# Reshaping a minibinder against a Bacteroidota glutaredoxin

The target is a glutaredoxin from Bacteroidota, or possibly one domain of it.

Target sequence: MQFHPNELLLIYHDPSSSTGKQTRAYARSVSNHVNEVDLHNVRFTTTLWKEILNMLDCKPKDLLDKSNPEYQAKVRGNTFTMTGWLEVLMNNPHLLKAPIAVFNNRAVVCQKPTDILKLEVNSRSSSKVPPHLRPRVIE

The site spans a helical stretch from Lys21 to Val30, a second helical patch around Leu117, and the chain's tail from Glu120 onward. The binder is a helical miniprotein of 77 residues.

Starting design: SEVEEILRYVKGLTDKDIKEILKILKKYDKEYKEHLREFFEFYGDDPRKALLRYLIFLKVMAPSPEVERLYEFVKSQ

Predicted structure:
């Protein structure tokens, strides 16, 4: 699998969840070309996971659901090389804690569905919106 | 109202258009105020783009002929 210009790659293992549906809707609002990948049906290579981790600039264990009993049984307390971590990701996609979106050489972990909008984080949202509207959403 | 002020940034919409838009949004999205704020905060440089992208989101979340017609109306402005 390759990363294509202006194609949004949306990676998840629970597309039917409320969160998955919302994440898909936000993805469509960003790109007309959304490639949805259900990790139950597609196995990523260690090379692809390495590329995704590099774009995310995070540790492999930060992608995993640490509350999952299988994480605690297989992963917790073990020391892995980077190659070992890539194999954990390749073989255990069900342990992924949240959807991942990849777009134009940027990636984000979608802890909440709106996080997908961060793929355009360097877009200045200059304020034509009155300032008093912004604090209400955040609080 | 707050969301009426947000939509006034979109060129070509009359006050009547804005009220009709909000009536439809409220019908199909119980969190429409929060979603409008999110899209306009992120795409505030281009209010028309912000509204169109929110409507694409809504077309996915609540598909209906009424939402589709609203999208096409705003797009044609």
């Amino acid at each position: 699998m390759q990363f294509h210009p202006n194609e949004l790659l949306l990676i998840y293992h629970d597309p039917s969840s409320s969160t998955g549906k919302q994440t898909r809707a936000y993805a469509r609002s960003v790109s007309n070309h959304v490639n949805e990948v259900d990790l139950h049906n597609v196995r990523f290579t260690t090379t692809l996971w390495k590329e995704i981790l590099n774009m995310l600039d995070c540790k492999p264990k930060d992608l995993l659901d640490k509350s999952n009993p299988e994480y605690q049984a297989k992963v917790r307390g073990n020391t892995f090389t980077m190659t070992g971590w890539l194999e954990v990701l390749m073989n255990n996609p069900h342990l992924l804690k949240a959807p991942i979106a990849v777009f134009n050489n940027r990636a984000v972990v979608c802890q909440k569905p709106t996080d997908i909008l961060k793929l355009e984080v360097n877009s200045r949202s200059s304020s034509k919106v009155p300032p008093h509207l912004r604090p209400r959403v955040i609080e | 109202s707050e969301v009426e002020e947000i939509l006034r940034y979109v060129k070509g919409l009359t006050d009547k258009d804005i009220k009709e838009i909000l009536k439809i949004l409220k019908k199909y999205d119980k969190e429409y105020k929060e979603h409008l704020r999110e899209f306009f905060e992120f795409y505030g440089d281009d209010p028309r783009k912000a509204l169109l992208r929110y409507l694409i989101f809504l077309k996915v979340m609540a598909p209906s002929p009424e939402v589709e017609r609203l999208y096409e109306f705003v797009k044609s402005q």

At the outset, the binder's helix 4 lies along the target's Lys21–Ser29, helix 3 reaches Tyr26 and Leu117, and helix 1 meets the tail. All structures and shifts in binding here are computed predictions, and none has been checked by measurement. Each trial mutates the incumbent, the best design so far, and is compared with it.

## Helix 4 and the surface around Ala25

Trial 1 is D45E/F57L. The binder's Asp45 grazes the target's Ser125 and Ser126, while its Phe57 rests against Ala25 and Tyr26. The variant ranks far worse, with no reliable placement on the target. Leucine is hydrophobic but lacks a broad, flat face, which may matter beside Tyr26.

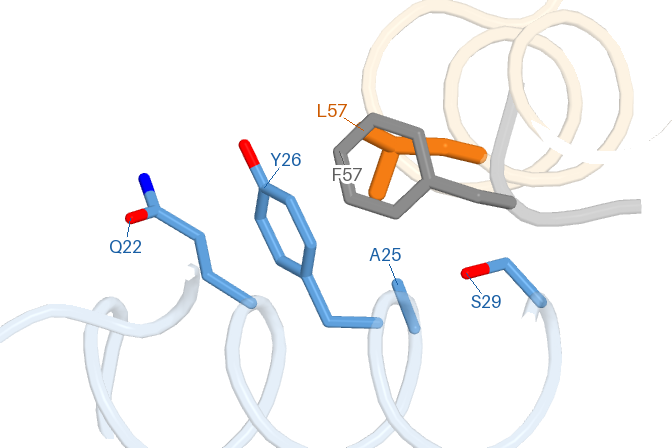
F57L beside the target's Gln22, Ala25, Tyr26 and Ser29, with the old side chain gray, the new one orange and target residues blue. Here and below, any dashes link polar atoms that lie close in one sampled model; the description keeps to bonds found in a majority of the models.

Trial 2, H35R/F57L, pairs the same leucine with a mutation at the binder's His35, which only brushes the target's Tyr26. This is a far poorer predicted binder, again without a dependable pose. F57L is common to both trials and so the likelier cause, though it is not tested alone.

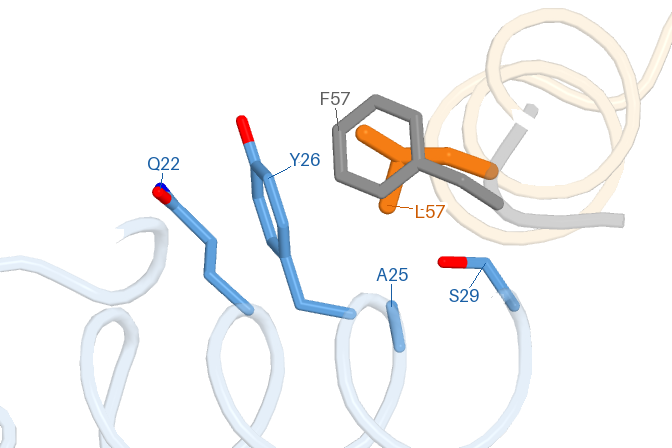
F57L with the target's Gln22, Ala25, Tyr26 and Ser29.

In trial 3, Y32A/R53K, the binder's Tyr32 has no lasting target contact. Its Arg53 lies against the target's Ser29, hydrogen-bonds to that residue's backbone and forms a salt bridge with Glu120. The pair is predicted to improve binding and becomes the incumbent. Lys53 retains these interactions, and Ala32 stays off the interface. The pose shifts, and the binder gives up contacts from Ile6 to Leu133, Tyr9 to Val129 and Glu38 to Tyr26. The contacts don't explain the gain, and neither mutation can claim it alone.

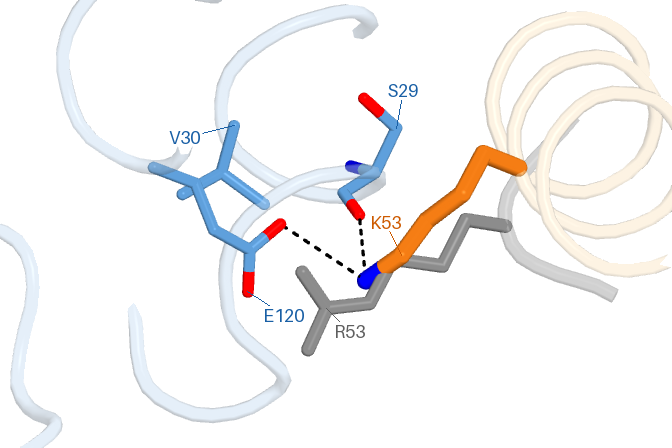
R53K near the target's Ser29, Val30 and Glu120.

Trial 4, F57K/V60A, changes the binder's Phe57, against Ala25 and Tyr26, and Val60, against Ala25 and Arg28. It ranks far worse and yields no trustworthy pose. Adding a charge while shrinking a neighbor probably strips away the hydrophobic cover over the target's Ala25.

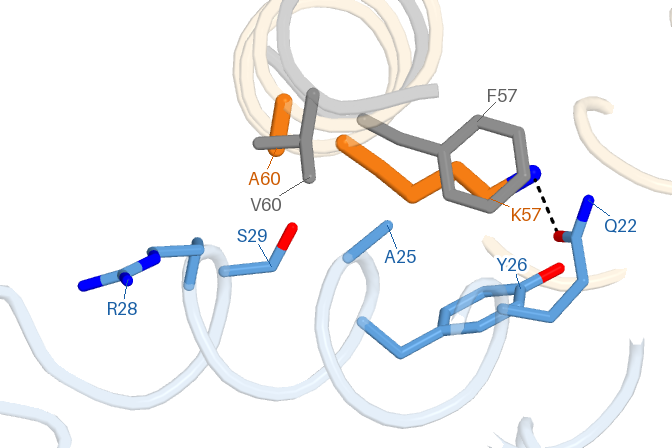
F57K and V60A with the target's Gln22, Ala25, Tyr26, Arg28 and Ser29.

## Between Tyr26 and Glu120

Trial 5 makes F42M/K53M. The binder's Phe42 sits against the target's Leu117, Lys118 and Val121, and its Lys53 links Ser29 with Glu120. Predicted binding is greatly impaired. In a shifted pose, Met42 keeps Leu117 and Lys118 but loses Val121, while Met53 merely leans on Ser29 and Val30. Methionine has lysine's reach without its charged tip, so the missing hydrogen bond and salt bridge are a plausible cost.

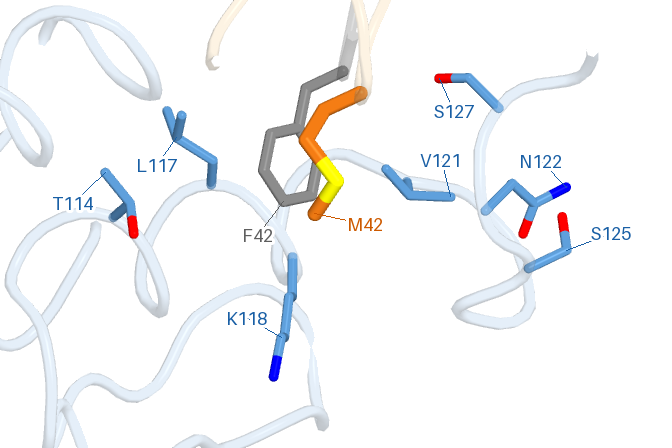
F42M among the target's Thr114, Leu117, Lys118, Val121 and Asn122.

Trial 6 is F57M/M61Y, replacing the binder's ring against Ala25 and Tyr26 and its methionine against Lys21, Gln22 and Ala25. The result is a much poorer predicted binder. Met57 keeps the same partners, but Tyr61 retains only Gln22, to which it hydrogen-bonds. The pose moves, and the binder's Ile56 leaves Ser29. The new bond apparently cannot make up for disturbed packing along helix 4.

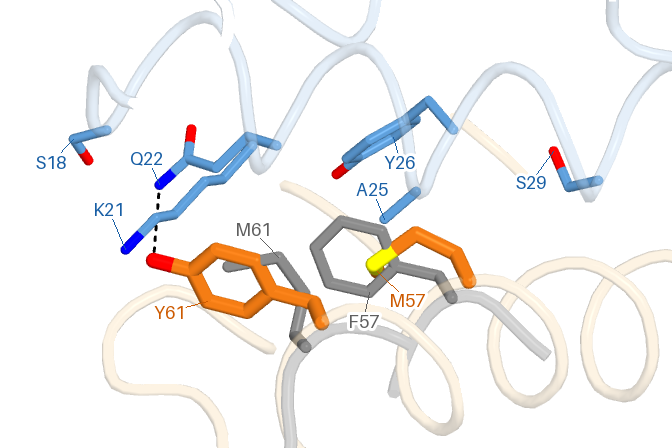
M61Y and F57M beside the target's Lys21, Gln22, Ala25 and Tyr26.

With F42Y/K53H, trial 7 alters the binder's Phe42, on Leu117, Lys118 and Val121, and Lys53, the partner of Ser29 and Glu120. It ranks worse. Tyr42 loses Val121, and His53 holds on to Ser29, hydrogen bond included, but forms no salt bridge. The shifted pose brings the binder's Ile6 to Leu133 and Tyr9 to Pro130. Histidine, shorter and mostly uncharged, is probably a poor match for Glu120.

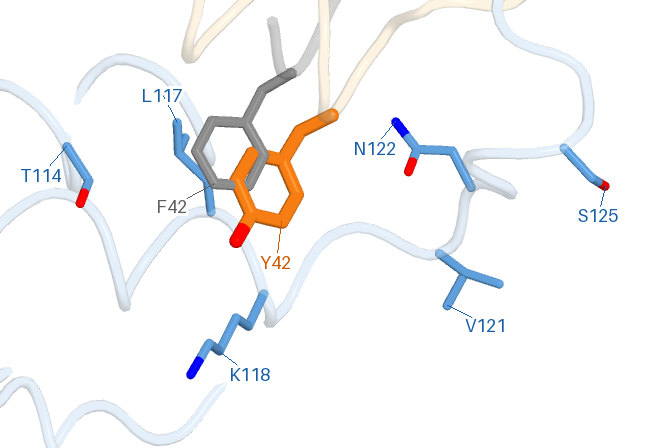
F42Y near the target's Leu117, Lys118, Val121 and Asn122.

Trial 8 introduces F39M/D45L. The binder's Phe39 lies against the target's Tyr26 and Ser29, and its Asp45 just reaches Lys128. The variant ranks far below the incumbent. As the binder moves, Met39 keeps Tyr26 but trades Ser29 for Leu117, Leu45 skims Leu117, and Phe57 picks up Gln22. A flexible chain may brace Tyr26 less well than a ring, though losing the loop's aspartate could also matter.

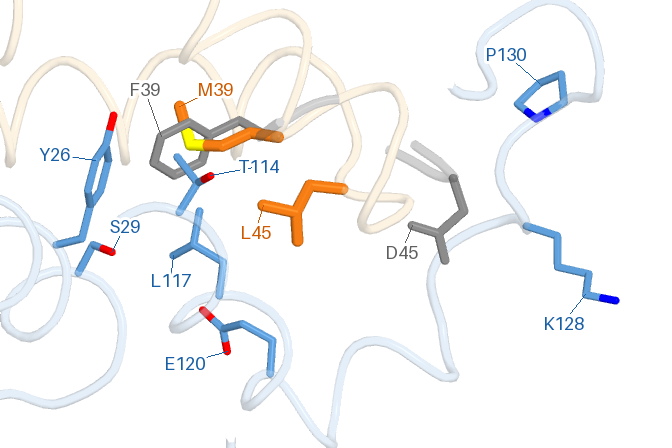
F39M and D45L with the target's Tyr26, Ser29, Leu117 and Lys128.

In trial 9, E41I/K53Q, the binder's Glu41 has only glancing contact with Ser125 and Ser126, while Lys53 bonds to Ser29 and Glu120. Predicted binding falls sharply, and no credible pose emerges. Glutamine can donate hydrogen bonds but cannot form a salt bridge, which again points toward the charge at 53, without clearing Ile41.

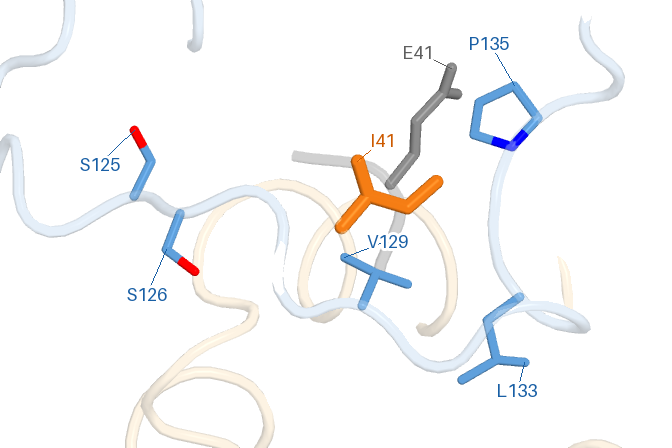
E41I near the target's Ser125, Ser126, Val129, Leu133 and Pro135.

Trial 10 is Y43L/M61T. The binder's Tyr43 rests against the target's Glu120 and hydrogen-bonds to it, and its Met61 covers Lys21, Gln22 and Ala25. This pair ranks far worse and cannot be placed with any certainty. Leucine has no hydroxyl to offer Glu120, and threonine is much shorter than methionine, so two separate footholds may be lost together.

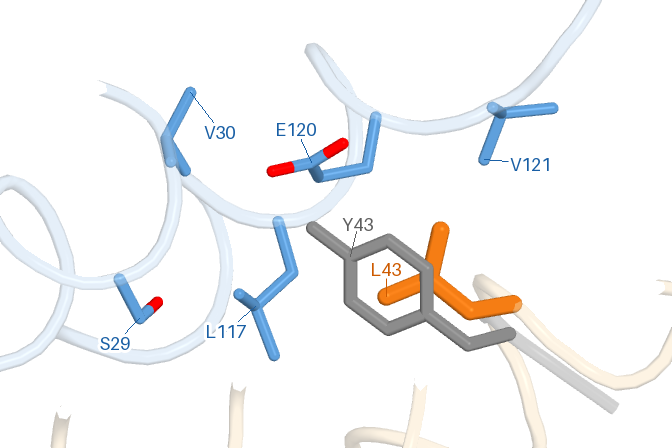
Y43L with the target's Ser29, Val30, Leu117, Glu120 and Val121.

## Helix 3, Leu117 and the target's tail

Trial 11 brings K33R/F42H. The binder's Lys33 makes no persistent target contact, and its Phe42 meets Leu117, Lys118 and Val121. The variant is a better predicted binder and takes over as incumbent. His42 still touches Leu117, now hydrogen-bonds to the backbones of Leu117 and Glu120, and bonds to Asn122 through its own backbone. In the shifted pose, the binder's Tyr9 gains Lys128 and Pro130, and its Glu31 hydrogen-bonds to Gln22. Lys53 stops packing against Ser29 but keeps its polar links. A compact ring that can bond to exposed backbone is an attractive explanation, although Arg33, still off the interface, may contribute.

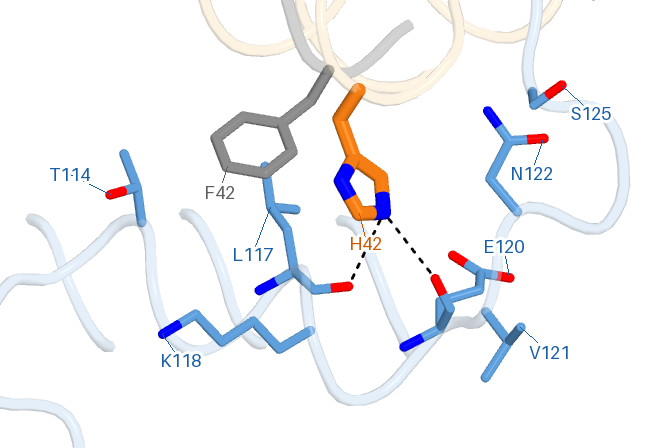
F42H among the target's Leu117, Lys118, Glu120, Val121 and Asn122.

Trial 12, Y9L/E41Y, changes the binder's Tyr9, against Lys128 and Pro130, and Glu41, against Arg134. It ranks about level, so the incumbent stays. Leu9 loses steady contact, while Tyr41 spreads over Ser126, Arg134 and Pro135. The binder's Arg37 gains Arg134 and hydrogen bonds to the backbones of His132 and Leu133, but its Gly44 loses a backbone bond with Lys128. Gains and losses along the tail may simply cancel.

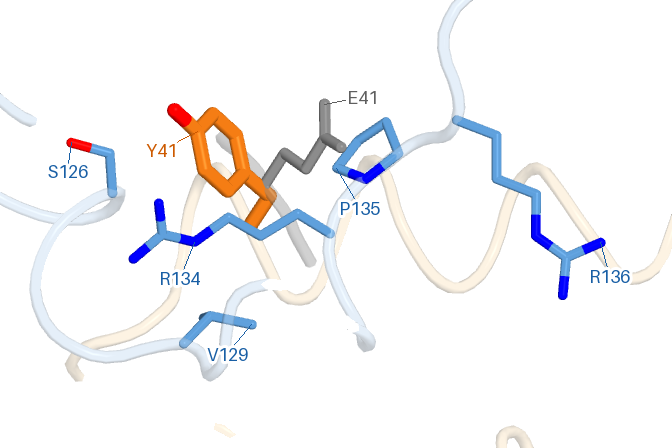
E41Y beside the target's Ser126, Val129, Arg134, Pro135 and Arg136.

In trial 13, E38Y/H42I, the binder's Glu38 touches the target's Thr114, and its His42 bonds to Leu117, Glu120 and Asn122. The mutations are predicted to impair binding. Tyr38 stays at Thr114, and Ile42 contacts Leu117 and Glu120 without hydrogen bonds. The binder's Arg37 gains Leu133 and Arg134, but Glu31 lets go of Gln22 and His35 of Tyr26. Hydrophobic contact at 42 seems an incomplete substitute for histidine's bonds.

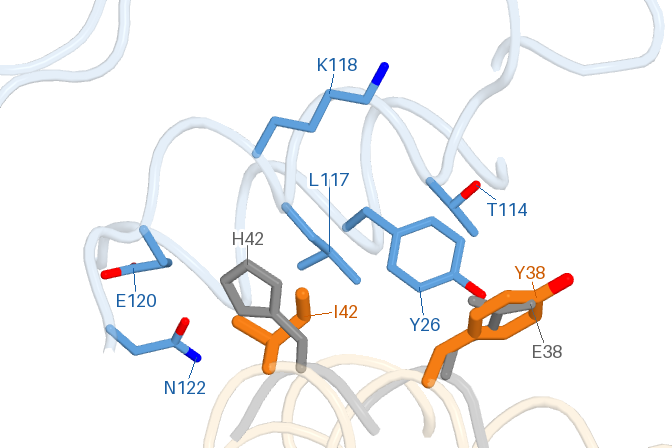
H42I and E38Y with the target's Tyr26, Thr114, Leu117, Glu120 and Asn122.

Trial 14 is H42R/M61Q. It replaces the binder's His42, bonded to Leu117, Glu120 and Asn122, and Met61, which covers Lys21, Gln22 and Ala25 and bonds to Lys21 through its backbone. The ranking drops steeply. Arg42 lies against Leu117 and Lys118 without the hydrogen bonds, Gln61 only skims its old partners, and the binder's Glu41 leaves Arg134. Arginine may be too long to bond as histidine does, and glutamine too polar to replace methionine.

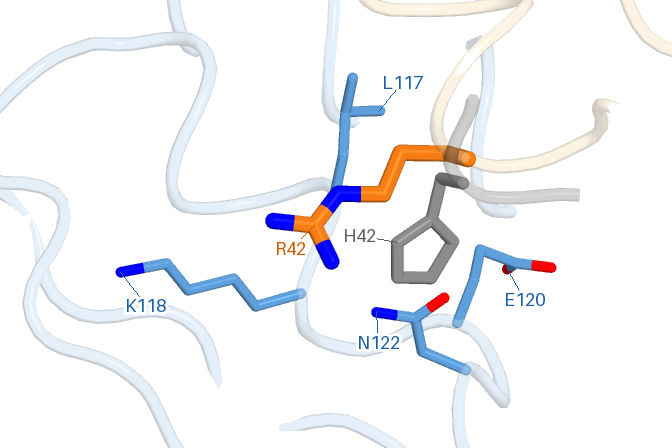
H42R near the target's Leu117, Lys118, Glu120 and Asn122.

## Tyr26, Ser29 and the rim

Trial 15, H35F/F57E, changes two binder residues at the target's Tyr26. His35 touches and hydrogen-bonds to it, and Phe57 spans it and Ala25. This is a far poorer predicted binder, with no reliable pose. Phe35 cannot make the hydrogen bond, and burying a carboxylate at 57 is likely to be costly.

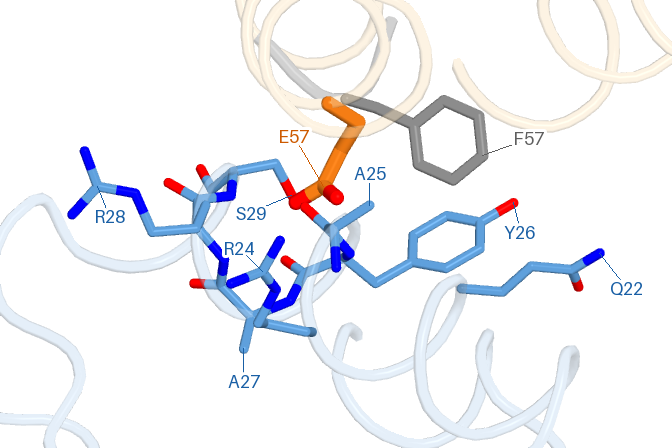
F57E, with the variant laid onto the earlier design's pose, beside the target's Gln22, Ala25, Tyr26 and Ser29.

In trial 16, K49R/K53V, the binder's Lys49 has no regular target partner, while Lys53 bonds to Ser29's backbone and pairs with Glu120. The variant ranks much worse. Arg49 finds no steady partner either, and Val53 only touches Ser29. The pose shifts, pulling the binder's Tyr9 and Glu41 off the target's tail. Valine lacks both reach and charge, and extra arginine at 49 apparently doesn't compensate.

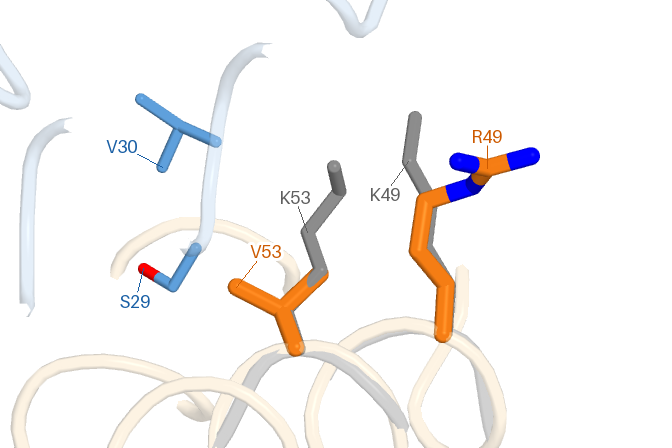
K53V and K49R, with the old binder laid onto the new pose, near the target's Ser29 and Val30.

Trial 17 makes E5D/F57Y. The binder's Glu5 brushes the target's Leu133, and its Phe57 sits against Ala25 and Tyr26. Predicted binding is poorer. Asp5 has no steady contact, while Tyr57 keeps both partners. The binder's Glu41 gains Leu133, and Gly44 loses its backbone bond with Lys128. The drop is milder than in the nonaromatic trials at 57, suggesting that the ring matters, but the contacts don't show whether the added hydroxyl is to blame.

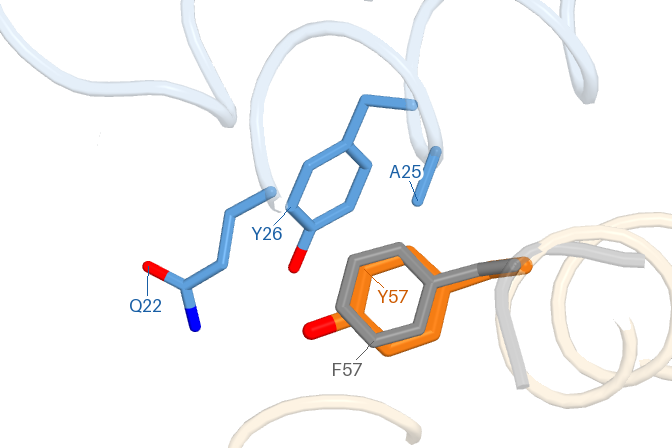
F57Y with the target's Gln22, Ala25 and Tyr26.

Trial 18 is E2Q/K53L, at the binder's Glu2, against Leu133, and Lys53, bonded to Ser29 and Glu120. It ranks worse. Gln2 loses steady contact, and Leu53 bonds to Ser29 only through its own backbone. The binder's Tyr43 gains Val30 and Lys49 gains Asn122, but Tyr43 leaves Leu117, and both Tyr43 and His42 lose their hydrogen bonds to Glu120. Lysine may therefore help organize the whole network around that glutamate.

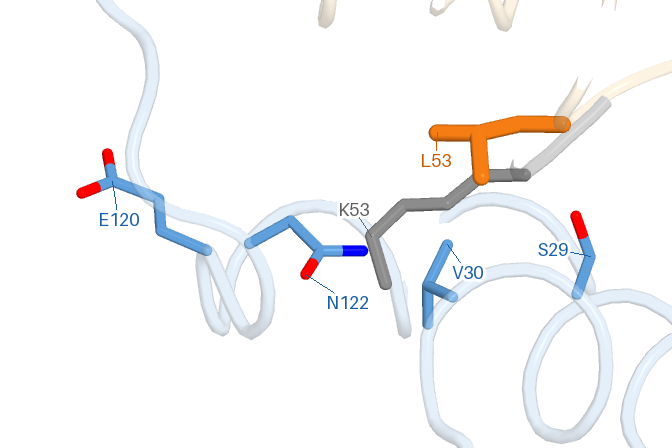
K53L near the target's Ser29, Val30, Glu120 and Asn122.

In trial 19, E31R/E38I, the binder's Glu31 hydrogen-bonds to the target's Gln22, and its Glu38 touches Thr114. Predicted binding is essentially unchanged, and the incumbent stands. Arg31 only grazes Gln22, and Ile38 keeps Thr114. The binder's Arg37 gains Leu133, including a backbone hydrogen bond, and Lys53 settles against Ser29, while His35 leaves Tyr26 and Tyr43 leaves Leu117. These peripheral contacts appear to be exchangeable.

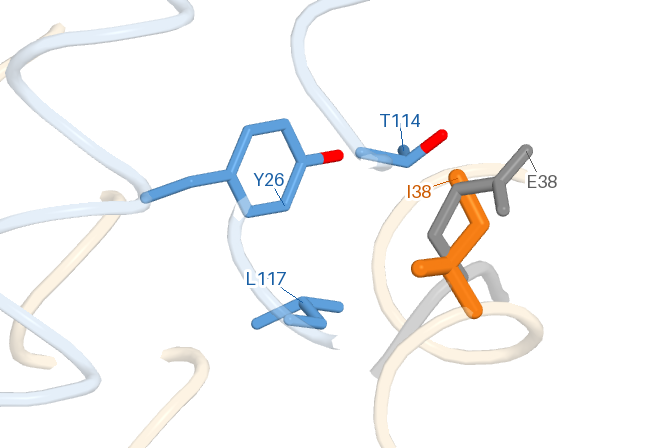
E38I with the target's Tyr26, Thr114 and Leu117.

## The assembled interface

The best design overall comes from trial 11 and carries Y32A/K33R/F42H/R53K. It ranks far better than the start, and its interface is predicted with confidence.

Final design: SEVEEILRYVKGLTDKDIKEILKILKKYDKEAREHLREFFEHYGDDPRKALLKYLIFLKVMAPSPEVERLYEFVKSQ

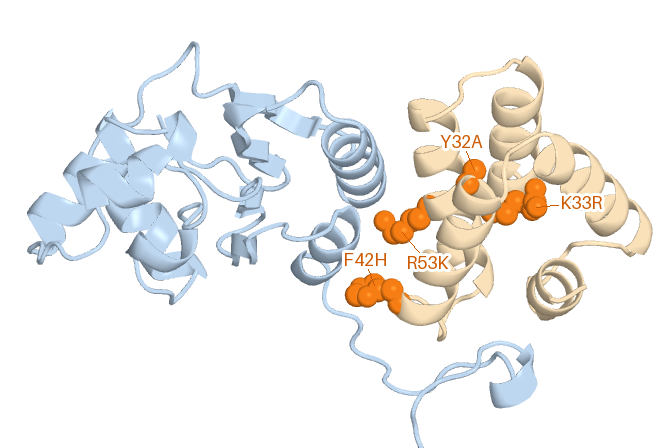
The final complex, with the target pale blue, the binder pale orange and side chains that differ from the start as orange spheres.

## What this target wants

Because mutations come in pairs, preferences at single positions are inferences. Over the target's Lys21–Ser29, the predictions favor a hydrophobic surface built from the binder's Phe39, Ile56, Phe57, Val60 and Met61, though Ile56 is never varied. Phenylalanine fares best at 57 and tyrosine next, while variants with aliphatic or charged residues there rank far worse. So do those that replace Phe39, shrink Val60, or put tyrosine, threonine or glutamine at 61.

Around the target's Leu117 and Glu120, the predictions favor well-placed polar groups. Binder position 53 suits a long, positive side chain that reaches both Ser29's backbone and Glu120, with lysine in the best design and arginine making the same links. Position 42 suits histidine, which combines packing with bonds to the target's backbone, and 43 suits a tyrosine that hydrogen-bonds to Glu120.

The rim, including binder positions 9, 31, 38 and 41, looks more forgiving, and contacts there can be traded with little predicted change. The mutations to avoid are those that neutralize 53, remove the ring at 57, give up histidine's hydrogen bonds at 42, or thin the hydrophobic cover over the target's Ala25.